Side-chain replacements in a minibinder designed against a DUF2059 domain-containing protein

Target, from Tsuneonella suprasediminis: MEQAQAIVRIMFPPETREQTFAKTIDDMLGQFRRAMKVDSVPDAGLRKMLNDQFDAMPGLLMPTVREYLPQILDATALAYTHEYSLDELRHIRAFAETPAGSRYLQTSMKLLGDPAVAKVNEAYLEAIQKVQLAERERMQAEIVDYLKKHPDVAAKLQGNRVPSSNE

Starting binder, 80 residues: SFYVFLLFVILAKIFRRFSEIYKELNDDKEESEDFEKFLEEVKEKLQDAMRRGDDDEFFEVMEEFFTNDLFQKFKDFLHQ

This is the structural model for those sequences.
């Protein structure tokens, strides 16, 4: 546990950890803003409302993050003791205490928010959305074709919307 | 992971605000209620994955959210 706590303290130094998490939150919100294409919303009033909401969120979220952060860091240190032997933890700590090791650990969350990663994630999500839309359209076409072949089923599903009757 | 924790905290707030915006601005109450139910189901799945420490499942649920027709309808509504 002592070795794990030292590693976590190097990864998230007490003096900068809140600033690091606030910046990470801001980077994540930026990704959401881009995914929703907020800047392309035609109505200027709605666009401003959405941007104001995203701009206000770090300040609204940090009290909750601050409340839970010590517990999560302690749980992370405990998880290190479950995953790694004492010898492994000593070697990980020795790496973390090098300039490159400490920087590597401290920038891991920042790398996930890097524009190059975000661009690929956005392109991937867009490609998956196209696949999902095509599958939905294919399924809708199959349902429509089935209902044309089974007018009794179609009538049951329509209820009162079918103009009277047995046309 | 810490990234997953921060993302969940953000998503919980974003989901609440999205539901409120859709309810206030969309006259179709069935559509806004369907979206609210969808967001709550996604939030529950994300929370369950986070409790299990299953980051792969967490991101699979995120992919499902971003590609779902209900989220697409909400985006289309904002872009009218």

The site was mostly helical and hydrophobic. Binder helix 1 lay along target residues including Ile25, Met28, Phe32 and Phe54, helix 3 met target Leu125 to Gln132, and helix 4 reached target Met36, Leu50 and Arg136. All structures and outcomes were computed, and none was confirmed by experiment. Each round altered the best binder so far, called the reference.

Round 1 changed lysine 75 to glutamine in helix 4, where the lysine grazed target Ala35 and Gln129. Under this replacement, predicted affinity went up, and the variant became the reference. Gln75 rested against target Met36 and hydrogen-bonded to its backbone, so the neutral amide probably suited this spot better.

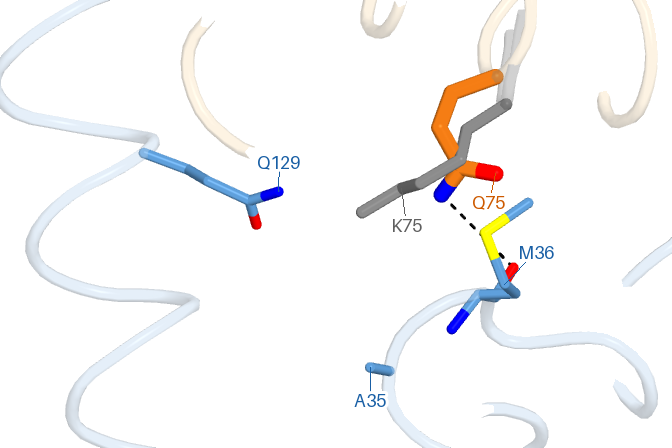
Lysine 75 to glutamine near target Ala35, Met36 and Gln129, with the old side chain gray, the new one orange and target residues blue. Throughout, dashed lines are the polar contacts of just the one model drawn; the discussion ignores those that don't recur across predictions.

Round 2 changed tyrosine 3 to methionine, glutamate 63 to isoleucine and glutamine 80 to leucine. Tyr3 lay against target Met28 and Leu112, Glu63 hydrogen-bonded to target Tyr124 and touched Ile128, and Gln80 brushed target Pro42. With these replacements, the binder ranked far below the reference in predicted binding. Met3 traded target Met28 for Met109, Ile63 made no stable contact, and Leu80 remained peripheral. Losing either the ring or the hydrogen bond could have mattered.

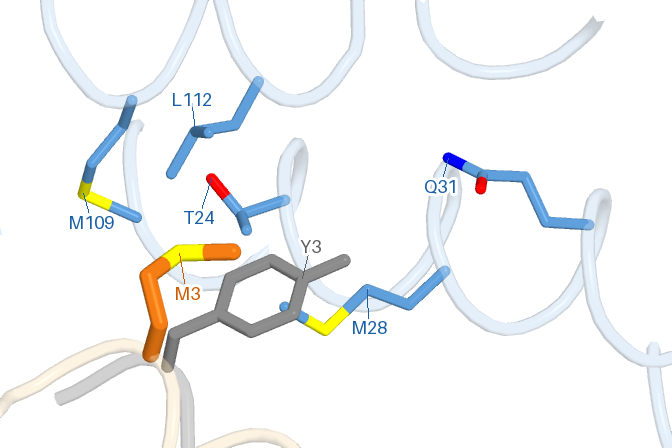
Tyrosine 3 to methionine near target Met28, Met109 and Leu112.

Round 3 changed phenylalanine 5 to valine, glutamate 63 to leucine and histidine 79 to isoleucine. Phe5 touched target Ile72, Glu63 bonded to target Tyr124, and His79 bonded to the target's Met36 backbone beside Lys37, Ser40 and Val41. Given these replacements, the binder was expected to bind worse. Val5 lost contact, and Ile79 no longer reached target Val41. Neither Leu63 nor Ile79 could form a side-chain hydrogen bond, a plausible cost.

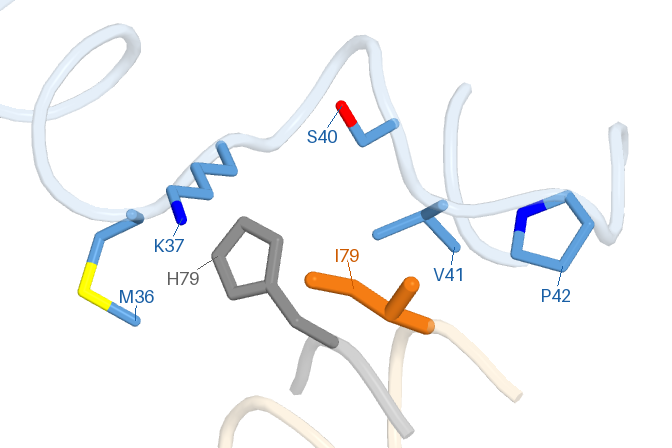
Histidine 79 to isoleucine near target Met36, Lys37, Ser40 and Val41.

Round 4 changed tyrosine 3 to phenylalanine, leucine 7 to isoleucine and glutamine 72 to asparagine. Tyr3 touched target Met28 and Leu112, Leu7 target Met28 and Phe32, and Gln72, faintly, target Gln129. Against the reference, these replacements were predicted to leave a poorer binder. Phe3 kept its partners, Asn72 had none, and Ile7 only skimmed target Met28. Branching near the backbone may have shortened the reach of position 7.

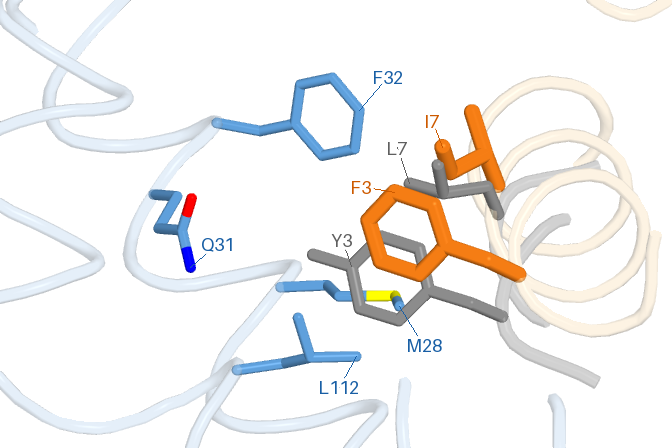
Tyrosine 3 to phenylalanine and leucine 7 to isoleucine near target Met28, Phe32 and Leu112.

Round 5 changed leucine 78 to phenylalanine in helix 4, where the leucine sat against target Leu46 and Leu50. The variant was compared with the reference, and its predicted binding was judged far worse. Phe78 kept both partners, but binder Glu63 lost its bond to target Tyr124, and binder Phe66 left target Leu125. The bulkier ring may have shifted the binder.

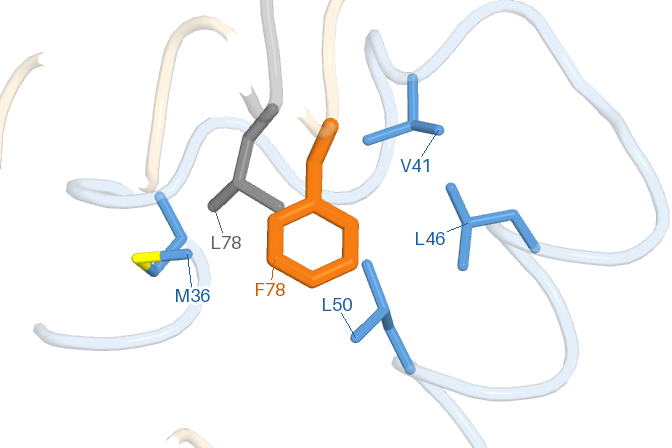
Leucine 78 to phenylalanine near target Val41, Leu46 and Leu50.

Round 6 changed leucine 11 to glutamine in helix 1, where the leucine lay against target Phe32. For this replacement, the computed verdict on binding was strongly unfavorable. Gln11 still touched Phe32, but holding an amide against this hydrophobic surface probably cost it water partners without compensation.

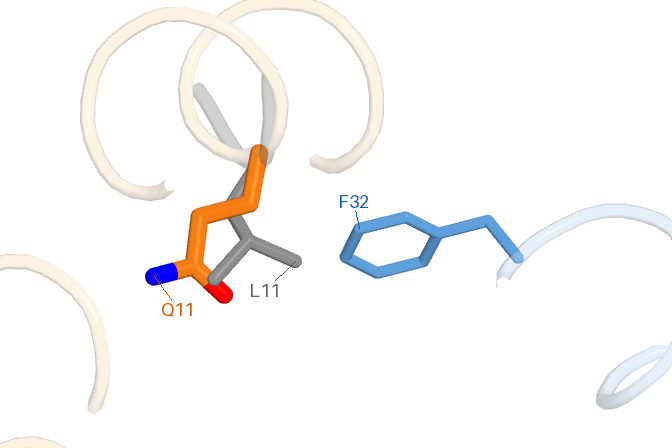
Leucine 11 to glutamine beside target Phe32.

Round 7 changed tyrosine 3 to valine, leucine 11 to glycine and aspartate 69 to tyrosine. Tyr3 touched target Met28 and Leu112, Leu11 touched target Phe32, and Asp69 formed a salt bridge with target Arg136. Under these replacements, predicted affinity fell steeply. No reliable bound arrangement emerged, so contacts could not explain the result. Glycine both removes hydrophobic surface and weakens helices, making it one suspect.

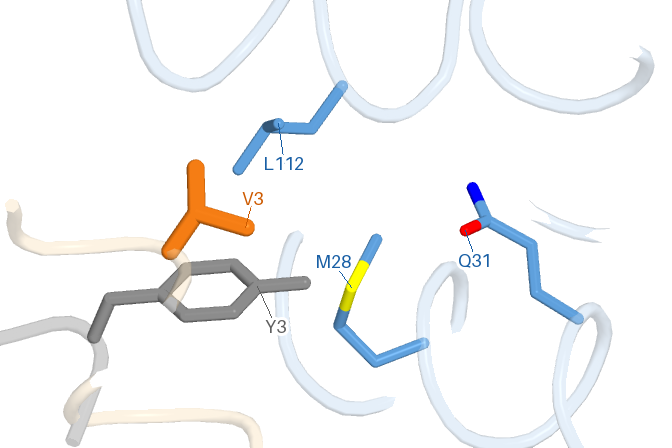
Tyrosine 3 to valine near target Met28, Gln31 and Leu112.

Round 8 changed phenylalanine 66 to leucine, aspartate 69 to glycine and glutamine 75 to arginine. Phe66 spanned target Phe32 and Leu125, Asp69 paired with target Arg136, and Gln75 bonded to the target's Met36 backbone. With these replacements, the binder ranked below the reference in predicted binding. Leu66 lost target Phe32, Gly69 scarcely reached Arg136, and Arg75 bonded to the target's Ala35 backbone instead. Reduced packing at 66 and 69 may have contributed.

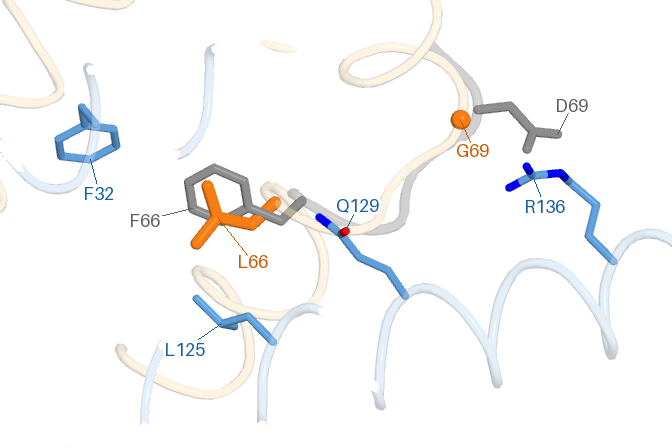
Phenylalanine 66 to leucine and aspartate 69 to glycine near target Phe32, Leu125, Gln129 and Arg136.

Round 9 changed phenylalanine 5 to serine, isoleucine 10 to valine and phenylalanine 71 to methionine. Phe5 touched target Ile72, Ile10 target Ile25, Met28, Leu29, Phe32 and Leu61, and Phe71 target Met36. Given these replacements, the binder was expected to bind about as well, and the reference was retained. Ser5 lost contact, Val10 kept only target Ile25 and Leu29, and Met71 kept Met36. Binder Ile14 and Phe18 gained target Leu29 and Phe32, respectively, perhaps offsetting the losses.

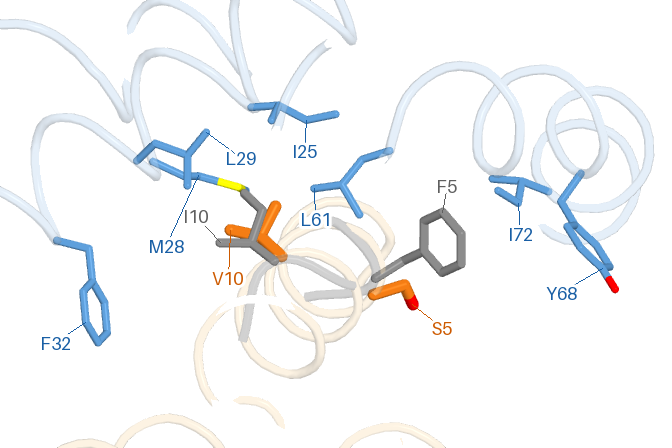
Isoleucine 10 to valine and phenylalanine 5 to serine near target Ile25, Leu29, Phe32 and Ile72.

Round 10 changed phenylalanine 2 to alanine, arginine 17 to leucine and glutamine 72 to asparagine. Phe2 touched target Phe12, Phe21, Ile72, Leu73, Thr76 and Met109, Arg17 hydrogen-bonded to target Gln53, and Gln72 grazed target Gln129. Against the reference, these replacements were predicted to make a better binder, and all were carried forward. Ala2 kept only target Phe12 and Phe21, Leu17 rested on Gln53, and Asn72 stayed marginal. Binder Ile21 gained target Leu50. Helix 1 may have seated better, although the contacts gave no clear explanation.

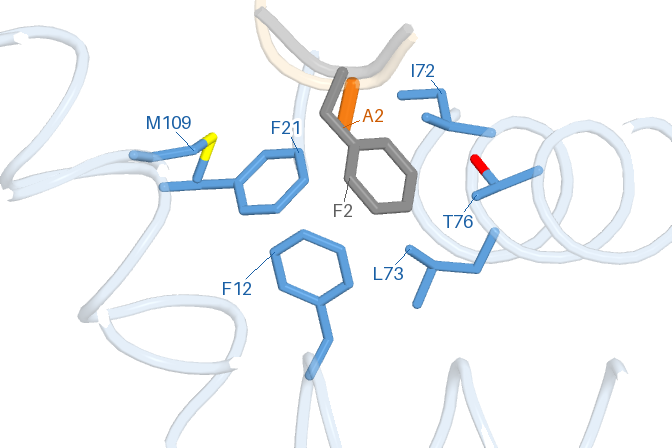
Phenylalanine 2 to alanine near target Phe12, Phe21, Ile72 and Met109.

Round 11 changed phenylalanine 18 to leucine, isoleucine 21 to glutamate and aspartate 69 to tyrosine. Phe18 touched target Met36, Ile21 target Met49 and Leu50, and Asp69 target Arg136. On comparison with the reference, the variant's predicted binding was judged far worse. The complex could not be modelled reliably. A charge facing hydrophobic residues was a possible cause, but so was Tyr69, shared with round 7.

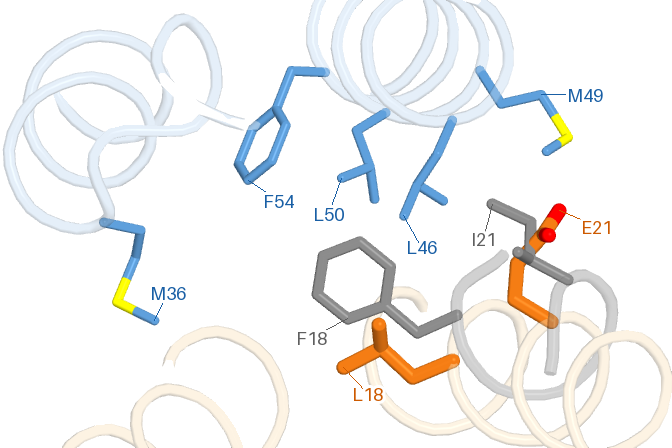
Isoleucine 21 to glutamate and phenylalanine 18 to leucine near target Met36, Met49 and Leu50.

Round 12 changed leucine 7 to serine, leucine 17 to aspartate and leucine 25 to methionine. Leu7 touched target Met28 and Phe32, Leu17 target Gln53, and Leu25, lightly, target Leu46. For these replacements, the computed binding verdict was unfavorable. Ser7 only skimmed target Met28, as Ile7 had, while Asp17 and Met25 kept the earlier partners. Lost packing at 7 or the charge at 17 may have been responsible.

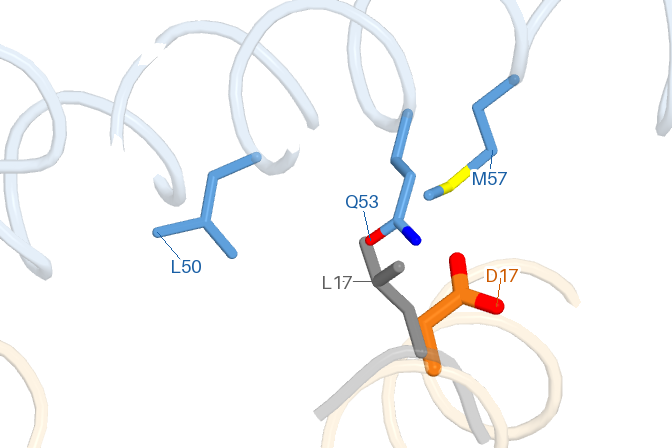
Leucine 17 to aspartate near target Leu50, Gln53 and Met57.

Round 13 changed valine 9 to leucine, isoleucine 10 to valine and aspartate 69 to proline. Val9 touched target Leu61, Ile10 target Ile25, Met28, Leu29 and Phe32, and Asp69 formed its salt bridge with target Arg136. Under these replacements, predicted affinity rose, and the variant became the reference. Leu9 reached target Thr64, Val10 kept target Ile25 and Leu29, and binder Phe5, Lys13 and Ile14 gained target Tyr68, Leu60 and Leu29, respectively. Pro69 lay against Arg136, where proline may have suited the start of helix 4. Repacking perhaps outweighed losing both the salt bridge and the hydrogen bond from binder Gln75.

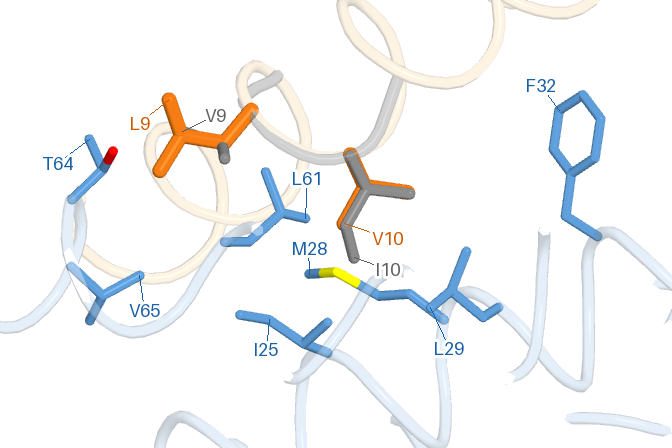
Isoleucine 10 to valine and valine 9 to leucine near target Ile25, Leu29, Leu61 and Thr64.

Round 14 changed isoleucine 14 to leucine in helix 1, where the isoleucine touched target Leu29, Phe32, Phe54 and Met57. With this replacement, the binder ranked alongside the reference in predicted binding, and Ile14 was kept. Leu14 lost only Leu29, and other contacts shifted both ways, suggesting that either isomer filled the space.

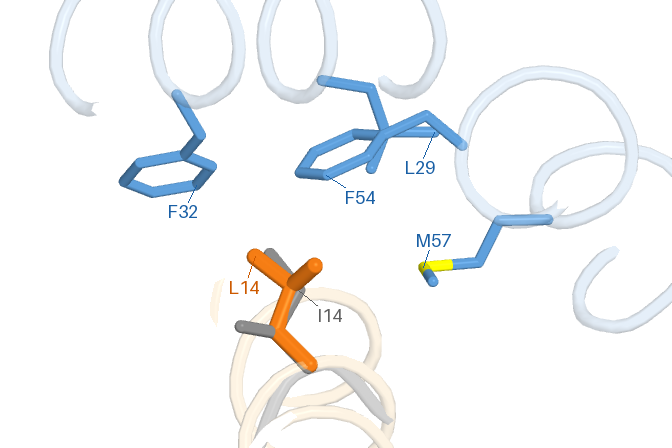
Isoleucine 14 to leucine near target Leu29, Phe32, Phe54 and Met57.

Round 15 changed tyrosine 3 to leucine, phenylalanine 71 to tyrosine and glutamine 80 to glutamate. Tyr3 touched target Thr24, Met28 and Leu112, Phe71 target Met36, and Gln80, faintly, target Pro42. Given these replacements, the binder was expected to bind worse, and the reference stood. Leu3 lost Thr24, Tyr71 hardly met Met36, and Glu80 remained peripheral. Binder Phe18 also left target Phe32 and Phe54, so weaker hydrophobic packing was a plausible cause.

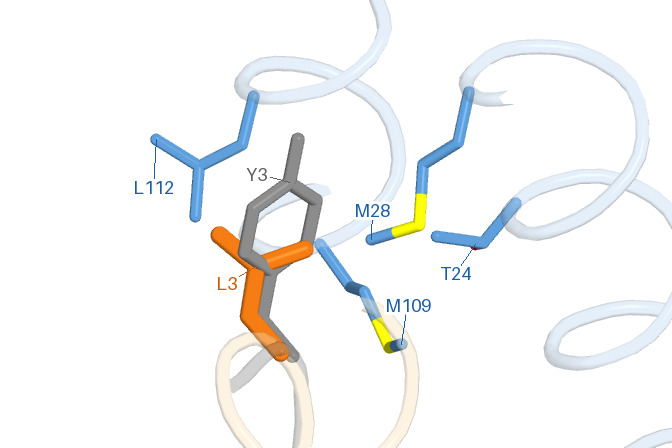
Tyrosine 3 to leucine near target Thr24, Met28 and Leu112.

The best design came from round 13 and carried Ala2, Leu9, Val10, Leu17, Pro69, Asn72 and Gln75. Its interface was modelled with confidence, and it was predicted to bind far better than the starting binder.

Final binder: SAYVFLLFLVLAKIFRLFSEIYKELNDDKEESEDFEKFLEEVKEKLQDAMRRGDDDEFFEVMEEFFTNPLFNKFQDFLHQ

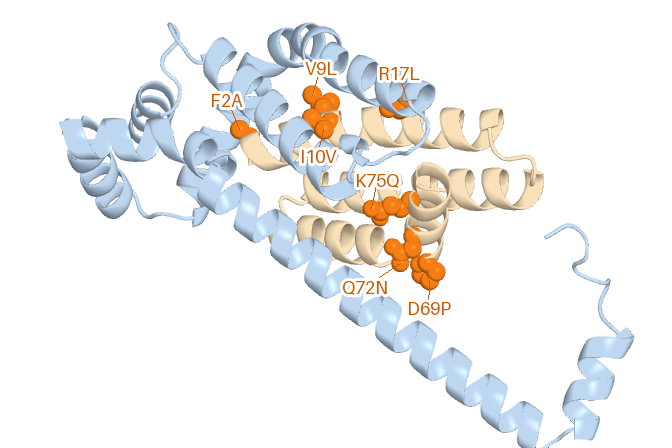
The final complex, with the target pale blue, the binder pale orange and side chains that differ from the start as orange spheres.

Overall, the predictions favored a hydrophobic face on binder helix 1, with Leu6, Leu7, Val10, Leu11, Ile14 or Leu14, Phe18 and Ile21 covering the target's helices around Ile25, Phe32, Leu50 and Phe54. Single replacements supported leucine over glutamine at binder position 11, leucine over phenylalanine at 78, and glutamine over lysine at 75. Evidence from combined replacements was less direct, but favored keeping binder Tyr3 against target Met28 and Leu112, Phe66 against target Phe32 and Leu125, and the hydrogen bonds from Glu63 to target Tyr124 and from His79 to the target's Met36 backbone. Neither a large ring at binder position 2 nor a salt bridge at 69 appeared necessary. The predictions argued against polar side chains facing target Phe32 and extra bulk at 78, and more tentatively against acidic residues at 17 or 21 and tyrosine at 69.